Mutational analysis of an antibody Fv against MbtK

The target is the lysine N-acyltransferase MbtK from Kitasatospora, possibly a single domain of it. The site is a helical stretch and the loops on either side, one adjoining it in sequence and one near the C-terminus. All structures and binding effects here are computed, not measured.

Target sequence: MLRTGWVYERAVDGFGTVRLRPVDPVADVDLIHAWVTEPRASFWGMGELSRSQVLGIYRHLDALPTHRAHLAYRDDTPVALFHTYEPADDRISACYPVEPGDVGIHLLLGPTPGAAETGFTSVLFPELLRHALTGHSRIVGEPDARNAKVLARLERTGFSLHHEILLPATTDPEFTQAEKLARLVFFTPDKLPASS

Starting Fv: VH: QVQLVESGGGSVQPGRSLRLSCEASGFNFNFFEMHWVRQPPGKGLEWVSSIDLEGEDKAYADSVKGRFTISRDNARNSLYLQMNSLRLEDTAFYYCAKINLDITSGFAALAYWGQGTLVTVSS VL: QSVLTQPPSASGTPGQRVTISCSGSSSDFGRLYIYWYQQLPGTAPKLLIYRNTNRPSGVPDRFSGSRSGTSASLAISGLRSEDEADYYCAAADPGLKGGTVFGTGTKVTVL

The two are predicted to dock like this:
């Protein structure tokens, strides 16, 4: 099965067509490496990594049955890196009572290729959340507790901000995850903007 | 459990060649860049060479450039160092090393090392 | 040639504090993280400190790292006989992408 087909496609009036496709680690690593190593991506946790190290991480994620990495497009331009995962199979399951239908997310916006566009994320993010909720009933997020800009964005988007959680360090022999202080957040379908 | 086992060391005369091997297990070898680091007996550590996970990007210390070739066989979980035109100063324990990738802290460090294999160059 | 220079030796009695310096030859080291390795006699190196100040799981808190400019320091508080080892700082090579520079090494002796 080819991994380059669109898994989400929706025209949004006044914005363009939002599309998602799975990441192809080999084909996409140069783009992903450029994005994750920019100073603005510091909370993504890959800022010091080489291209080869980023490729290794995305090959690892691609091998996991409980994780999906996608590139989001506006028309034909890649604009965001969007991960979904099953919380029951993630270290976050030690930090809150996972419910059936929960889906975890991570989002990294790509750079603005020119003048900043007012409301860009306000249009794009709900489309990504709509995709993540296909087949799920609640989104869980774990942004770094120090990331005030993302926390404010999440609240404006309709996330419920809960208490801080300490994600435990893992000892996976291939890839480690250091301990992380995060803010537990949830999003439910009733908070999505009305369908257009 | 990550294991790295070096082999192929021995005693040779200057100008001769040796090939070192490192057999890896306990992890997905083809997800990681690999390194060779050497240590002359009683002396400090010297980085020698690295190779990316696909075997395309290679780096060498100036002291070995043009004489040593790093390679890997991902189907066999093996790392190699071909050492040509050996000199007295190449006498050392040679370690195979794997990085630890910490995706939360965003660091890469040489955290897993083999036992080393001794190369002695003497006339 | 990029170099990280350490004193060749340091010593202390049990319970004392020992400090090991690591000095970069290039101003470029100022923007690179410093790592520390411990090498017990007859063994391979073990990662002791990453990113200037952080300890991996299992490393006692009596080991601490610090950073100032192009220089770094490892401190061993409450020195014990098992700390007798060689210690190396390390960083990415500022002059060779993909390369690593190890410090010249410090032998710590417990008197």

Numbering is sequential along each chain, not by an antibody scheme. Binder residues are marked heavy or light. The target helix spans S52 to A63, and the loops span G45 to S50 and A169 to A178. Each mutant is built on and compared with the baseline, the best design so far.

Mutant 1. Heavy G26->E with heavy N28->F, both in CDR-H1, ranks worse. Heavy N28 hydrogen-bonds to target E174 through its side chain and backbone, whereas phenylalanine only rests against it. Heavy E26 finds no steady partner. The lost polar contacts are a plausible cause.

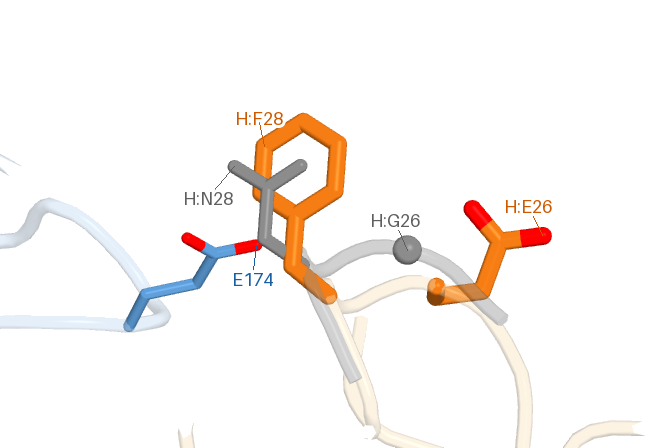
Heavy N28->F and G26->E are shown near target E174, with old side chains gray, new ones orange and target residues blue. Each close-up shows one of several predicted models, with close polar atoms joined by dashes; the text follows the consensus of the predictions, so the two can differ.

Mutant 2. Heavy I103->F, T104->N and Y112->R, all in CDR-H3, are together predicted to boost binding, and become the baseline. Heavy F103 keeps the contacts with target I57, T176 and Q177 and extends to hydrophobic L61. Heavy N104 trades a hydrogen bond to target R91 for one to the G45 backbone, while heavy R112 forms a salt bridge with target E174. The pose shifts, and heavy N28 gives up its bonds to E174. No single mutation can be credited.

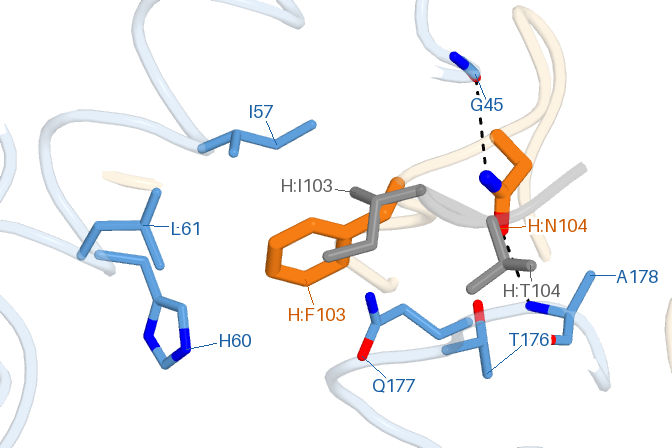
Heavy I103->F and T104->N are shown with target G45, I57, L61 and T176 to A178.

Mutant 3. Heavy L53->V, in CDR-H2, ranks better and is carried forward. Leucine touches target L55; valine retains that contact and adds packing and a backbone hydrogen bond with target S52. Heavy D52 also meets that serine, so the shorter side chain probably lets the loop settle closer to the helix.

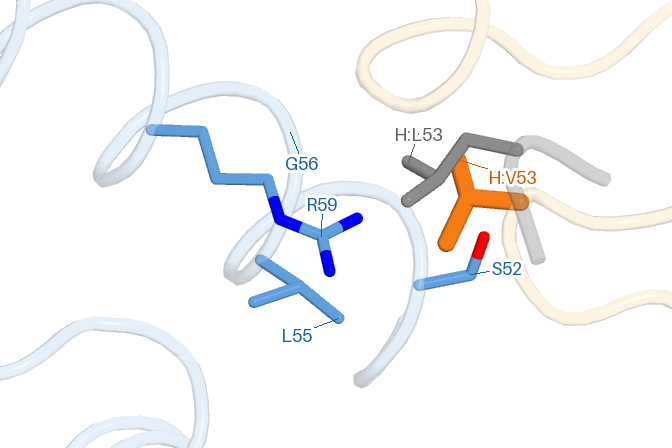
Heavy L53->V is shown with target S52, L55, G56 and R59.

Mutant 4. Heavy N30->G, in CDR-H1, is predicted to diminish binding. Both residues make the same backbone hydrogen bond to target R59, so contacts do not explain the result. Glycine may leave the loop too flexible.

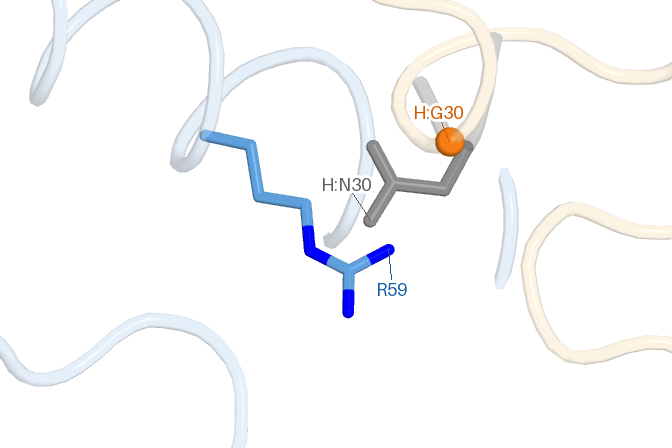
Heavy N30->G is shown beside target R59.

Mutant 5. With heavy L101->Y, in CDR-H3, the design ranks far worse. Leucine sits among target G56, I57, H60 and F175, bridging the helix and the C-terminal loop. Tyrosine loses H60 and contacts Q53 instead. The pose shifts, and heavy D102 and F103 lose hydrogen bonds to target T176, suggesting that the ring is too large for this space.

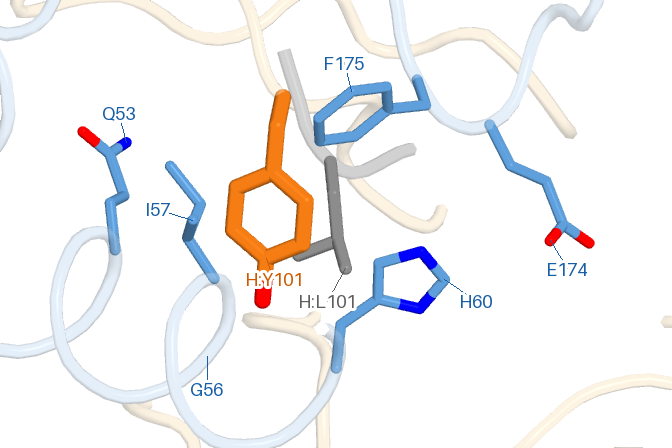
Heavy L101->Y is shown with target Q53, G56, I57, H60 and F175.

Mutant 6. Heavy F31->L plus heavy N104->S is predicted to diminish binding sharply. In CDR-H1, leucine keeps target R59 and H60 but exchanges A63 for F175. Serine retains the hydrogen bond to the target A178 backbone but not that to G45. Light Y50 and S57 also lose bonds to target T170 and T171. Either smaller side chain could be responsible.

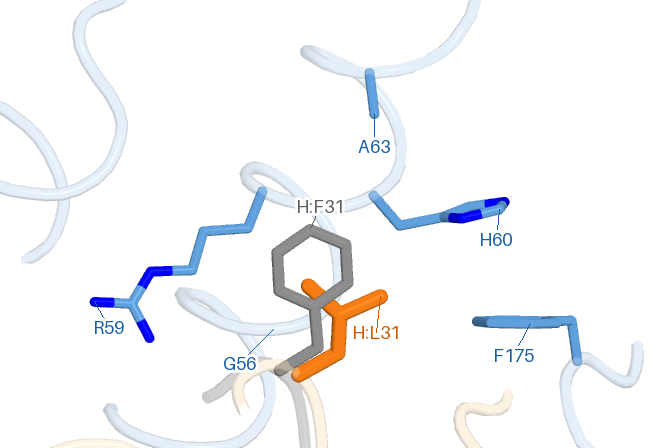
Heavy F31->L is shown with target R59, H60, A63 and F175.

Mutant 7. The combination of heavy V53->T, L101->G and F103->Y ranks far worse. Threonine adds a hydrogen bond to target S52 but loses the packing against S52 and L55, and tyrosine reaches target M46, I57 and L61. Glycine preserves the backbone pairing with target E174 and T176 but vacates the space leucine filled. That cavity is a likely cause, though it is not tested alone.

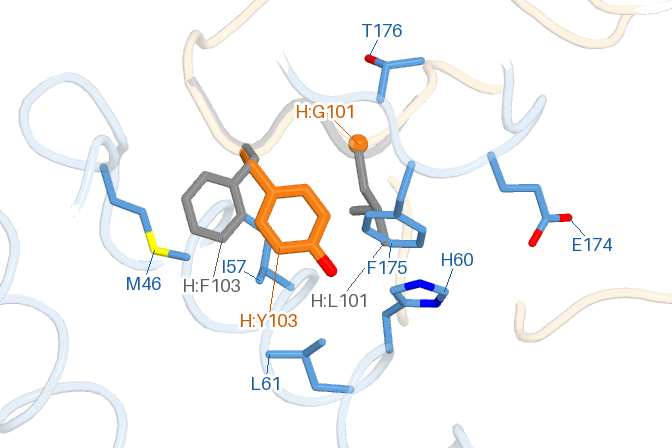
Heavy F103->Y and L101->G are shown with target M46, I57, H60, L61 and E174 to T176.

Mutant 8. Heavy F32->I, heavy F103->Y and light S57->A together rank far worse. No reliable binding mode emerges, so the new contacts are unknown. In the baseline, heavy F32 only grazes target E174, heavy F103 lies against F175 and Q177, and light S57 in CDR-L2 hydrogen-bonds to T171. Alanine lacks the hydroxyl for that bond, while tyrosine brings one into largely hydrophobic surroundings; either might contribute.

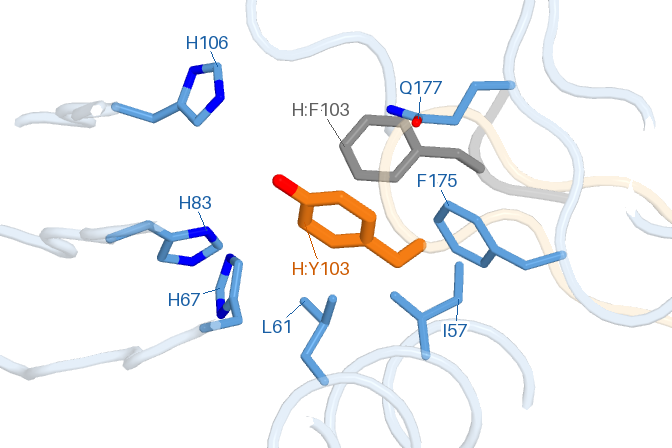
Heavy F103->Y, laid onto the baseline pose, is shown with target I57, L61, H67, H83, H106, F175 and Q177.

Mutant 9. Heavy N100->Q, light Y33->D and light N54->V are predicted to boost binding, giving a new baseline. In CDR-H3, asparagine hydrogen-bonds to target T176; the longer glutamine bonds to the P173 backbone and lies against P173 and T176. The light positions make little or no contact before or after. Glutamine is thus the likeliest contributor, although its effect is not isolated.

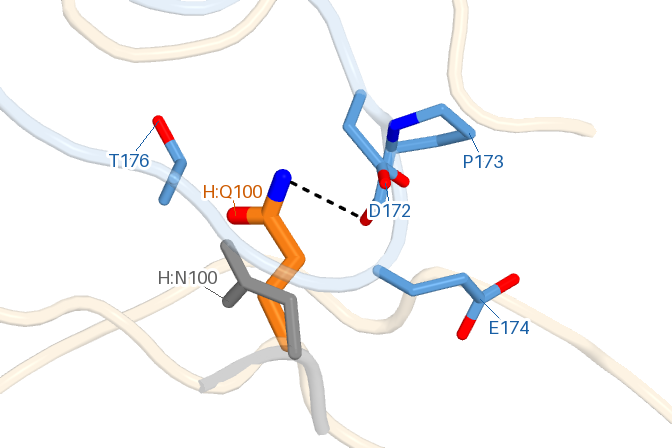
Heavy N100->Q is shown with target D172, P173, E174 and T176.

Mutant 10. Heavy N30->L, heavy L101->E and light S57->I give a design that ranks far worse. The model cannot place it on the target with confidence. Glutamate would put a charge where leucine meets target I57 and F175, and isoleucine cannot make serine's side-chain hydrogen bond to target T171. The part played by heavy L30, replacing a contact with target R59, is unclear.

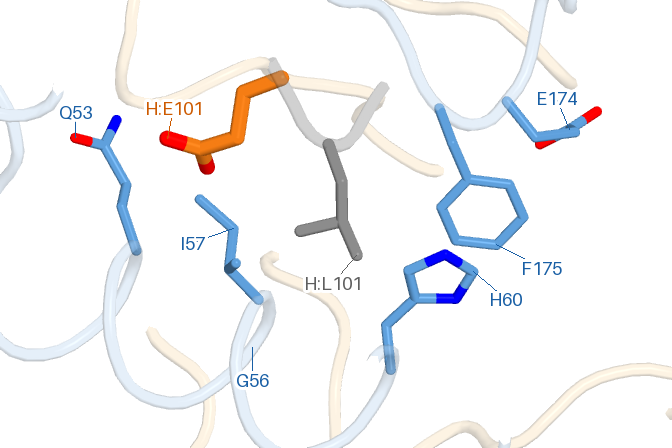
Heavy L101->E, laid onto the baseline pose, is shown with target G56, I57, H60 and F175.

Mutant 11. Predicted binding diminishes with heavy D52->S, L101->F and F107->Y. Like tyrosine before it, heavy F101 contacts target Q53 in place of H60, and heavy F103 loses target L61. This again suggests that a ring fits poorly here. Heavy S52 also loosens the contact with target S52, while heavy position 107 stays marginal.

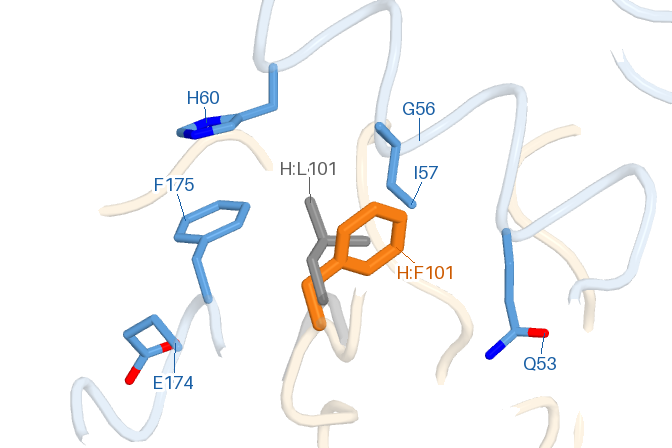
Heavy L101->F is shown with target Q53, G56, I57, H60 and F175.

Mutant 12. Heavy D102->T, heavy F103->S and light Y50->Q rank worse as a set. Heavy S103 keeps the backbone bond to target T176 and touches F175, but gives up the ring's contacts with I57, H60, L61 and Q177, probably the main cost. In the framework, light Q50 still bonds to the target T170 backbone but leaves T176. Heavy position 102 makes little contact either way, and heavy N104 loses its bond to target G45.

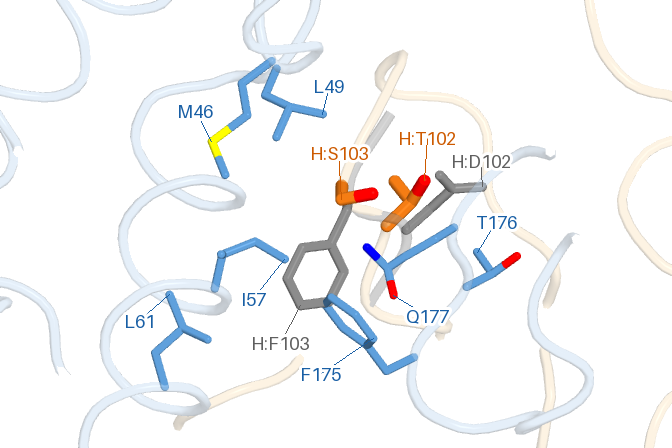
Heavy F103->S and D102->T are shown with target L49, I57, L61 and F175 to Q177.

Mutant 13. Heavy D102->S, with light R51->L and R55->S in CDR-L2, is predicted to diminish binding. Direct contacts hardly change: light L51 meets target A178 as arginine does, and the other positions remain peripheral. Heavy N104 again loses its bond to target G45, so heavy D102, replaced in both cases, may help shape CDR-H3.

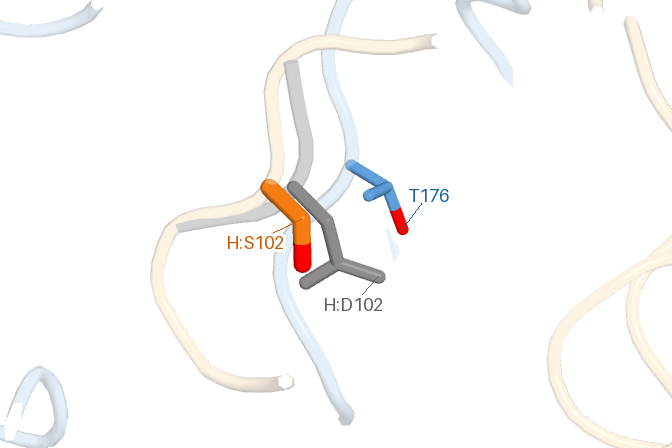
Heavy D102->S is shown near target T176.

Mutant 14. Heavy I99->A in CDR-H3 with light L32->S in CDR-L1 ranks better, and both mutations join the baseline. Neither position steadily contacts the target before or after. Heavy E33 gains contact with target Q53, but the benefit is otherwise unexplained and presumably indirect.

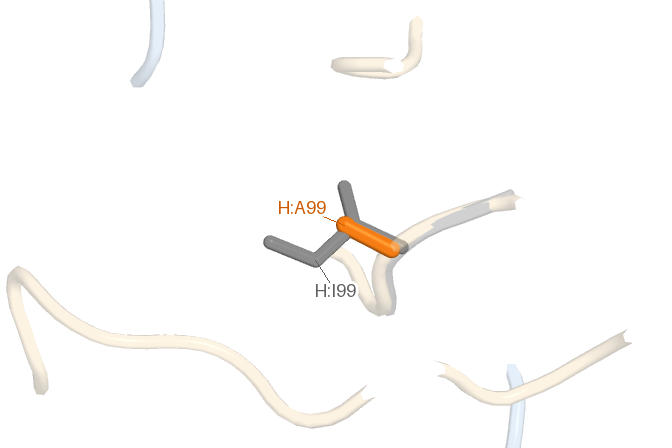
Heavy I99->A is shown, with no target residue close enough to draw.

Mutant 15. Heavy N30->E with light Y50->T leaves predicted binding about unchanged, and the baseline stands. Glutamate keeps the backbone bond to target R59 but not the packing against it. Threonine loses tyrosine's hydrogen bonds to target T170 and T176, so those appear dispensable unless the other mutation compensates.

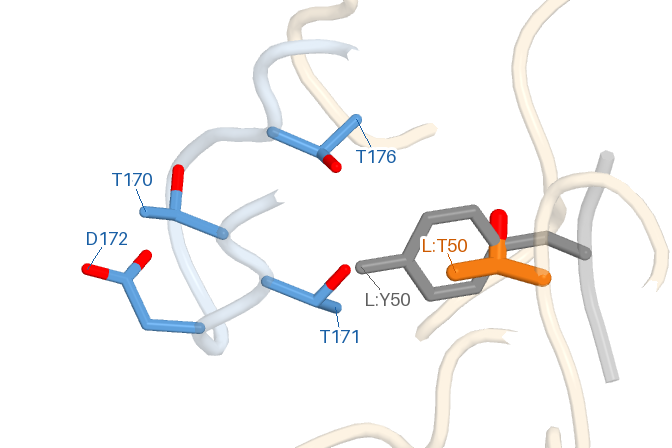
Light Y50->T is shown with target T170, T171, D172 and T176.

Mutant 16. Heavy F32->H plus heavy L101->I ranks about level with the baseline and is not adopted. Histidine loses the contact with target F175. Isoleucine loses target G56 but keeps I57, H60, F175 and the backbone pairing, consistent with a space that suits a medium-sized aliphatic side chain.

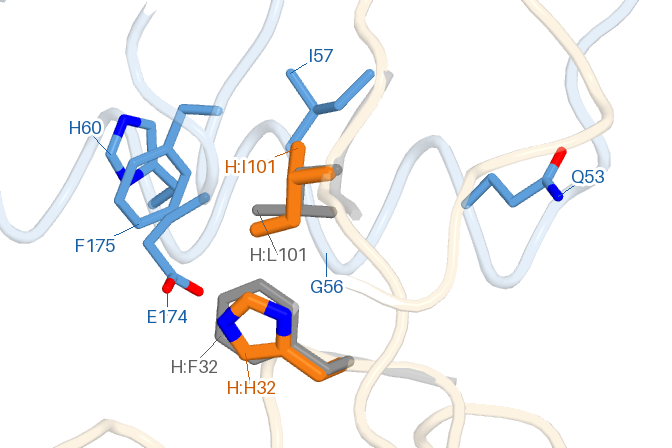
Heavy L101->I and F32->H are shown with target G56, I57, H60, E174 and F175.

The best design is mutant 14, which ranks far better than the start and has a confidently predicted interface. It carries heavy L53->V, I99->A, N100->Q, I103->F, T104->N and Y112->R, and light L32->S, Y33->D and N54->V.

Final Fv: VH: QVQLVESGGGSVQPGRSLRLSCEASGFNFNFFEMHWVRQPPGKGLEWVSSIDVEGEDKAYADSVKGRFTISRDNARNSLYLQMNSLRLEDTAFYYCAKAQLDFNSGFAALARWGQGTLVTVSS VL: QSVLTQPPSASGTPGQRVTISCSGSSSDFGRSDIYWYQQLPGTAPKLLIYRNTVRPSGVPDRFSGSRSGTSASLAISGLRSEDEADYYCAAADPGLKGGTVFGTGTKVTVL

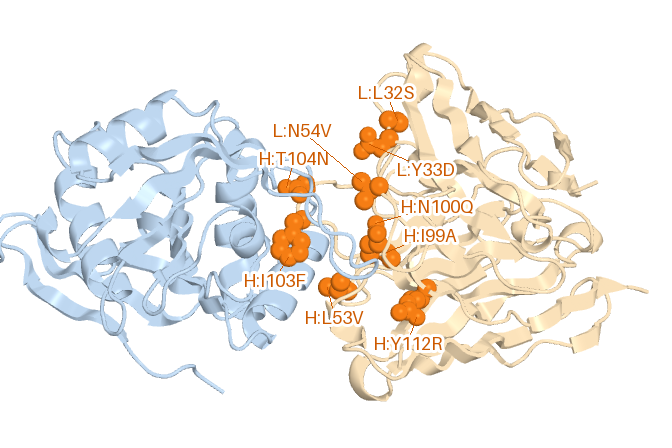
The final complex is shown with the target pale blue, the binder pale orange and side chains that differ from the start as orange spheres.

The predictions favor a CDR-H3 that pairs its backbone with target E174 and T176 and sets hydrophobic side chains against the helix. Heavy 101 suits leucine, or apparently isoleucine, among target I57, H60 and F175, and heavy 103 suits phenylalanine reaching target L61. Along the helix, valine at heavy 53 fits target S52 and L55, and phenylalanine at heavy 31 covers R59, H60 and A63.

Around this core, the favored designs place polar partners: heavy Q100 for the target P173 backbone, heavy N104 for the G45 and A178 backbones, heavy K98 and R112 for acidic E174, and light S57 for T171. Most of these preferences rest on combined mutations or contacts alone. The clearest substitutions to avoid are tyrosine at heavy 101 and glycine at heavy 30, each tested singly. Designs also fare worse with phenylalanine, glycine or glutamate at heavy 101, tyrosine or serine at heavy 103, or replacements for heavy D102 or light S57.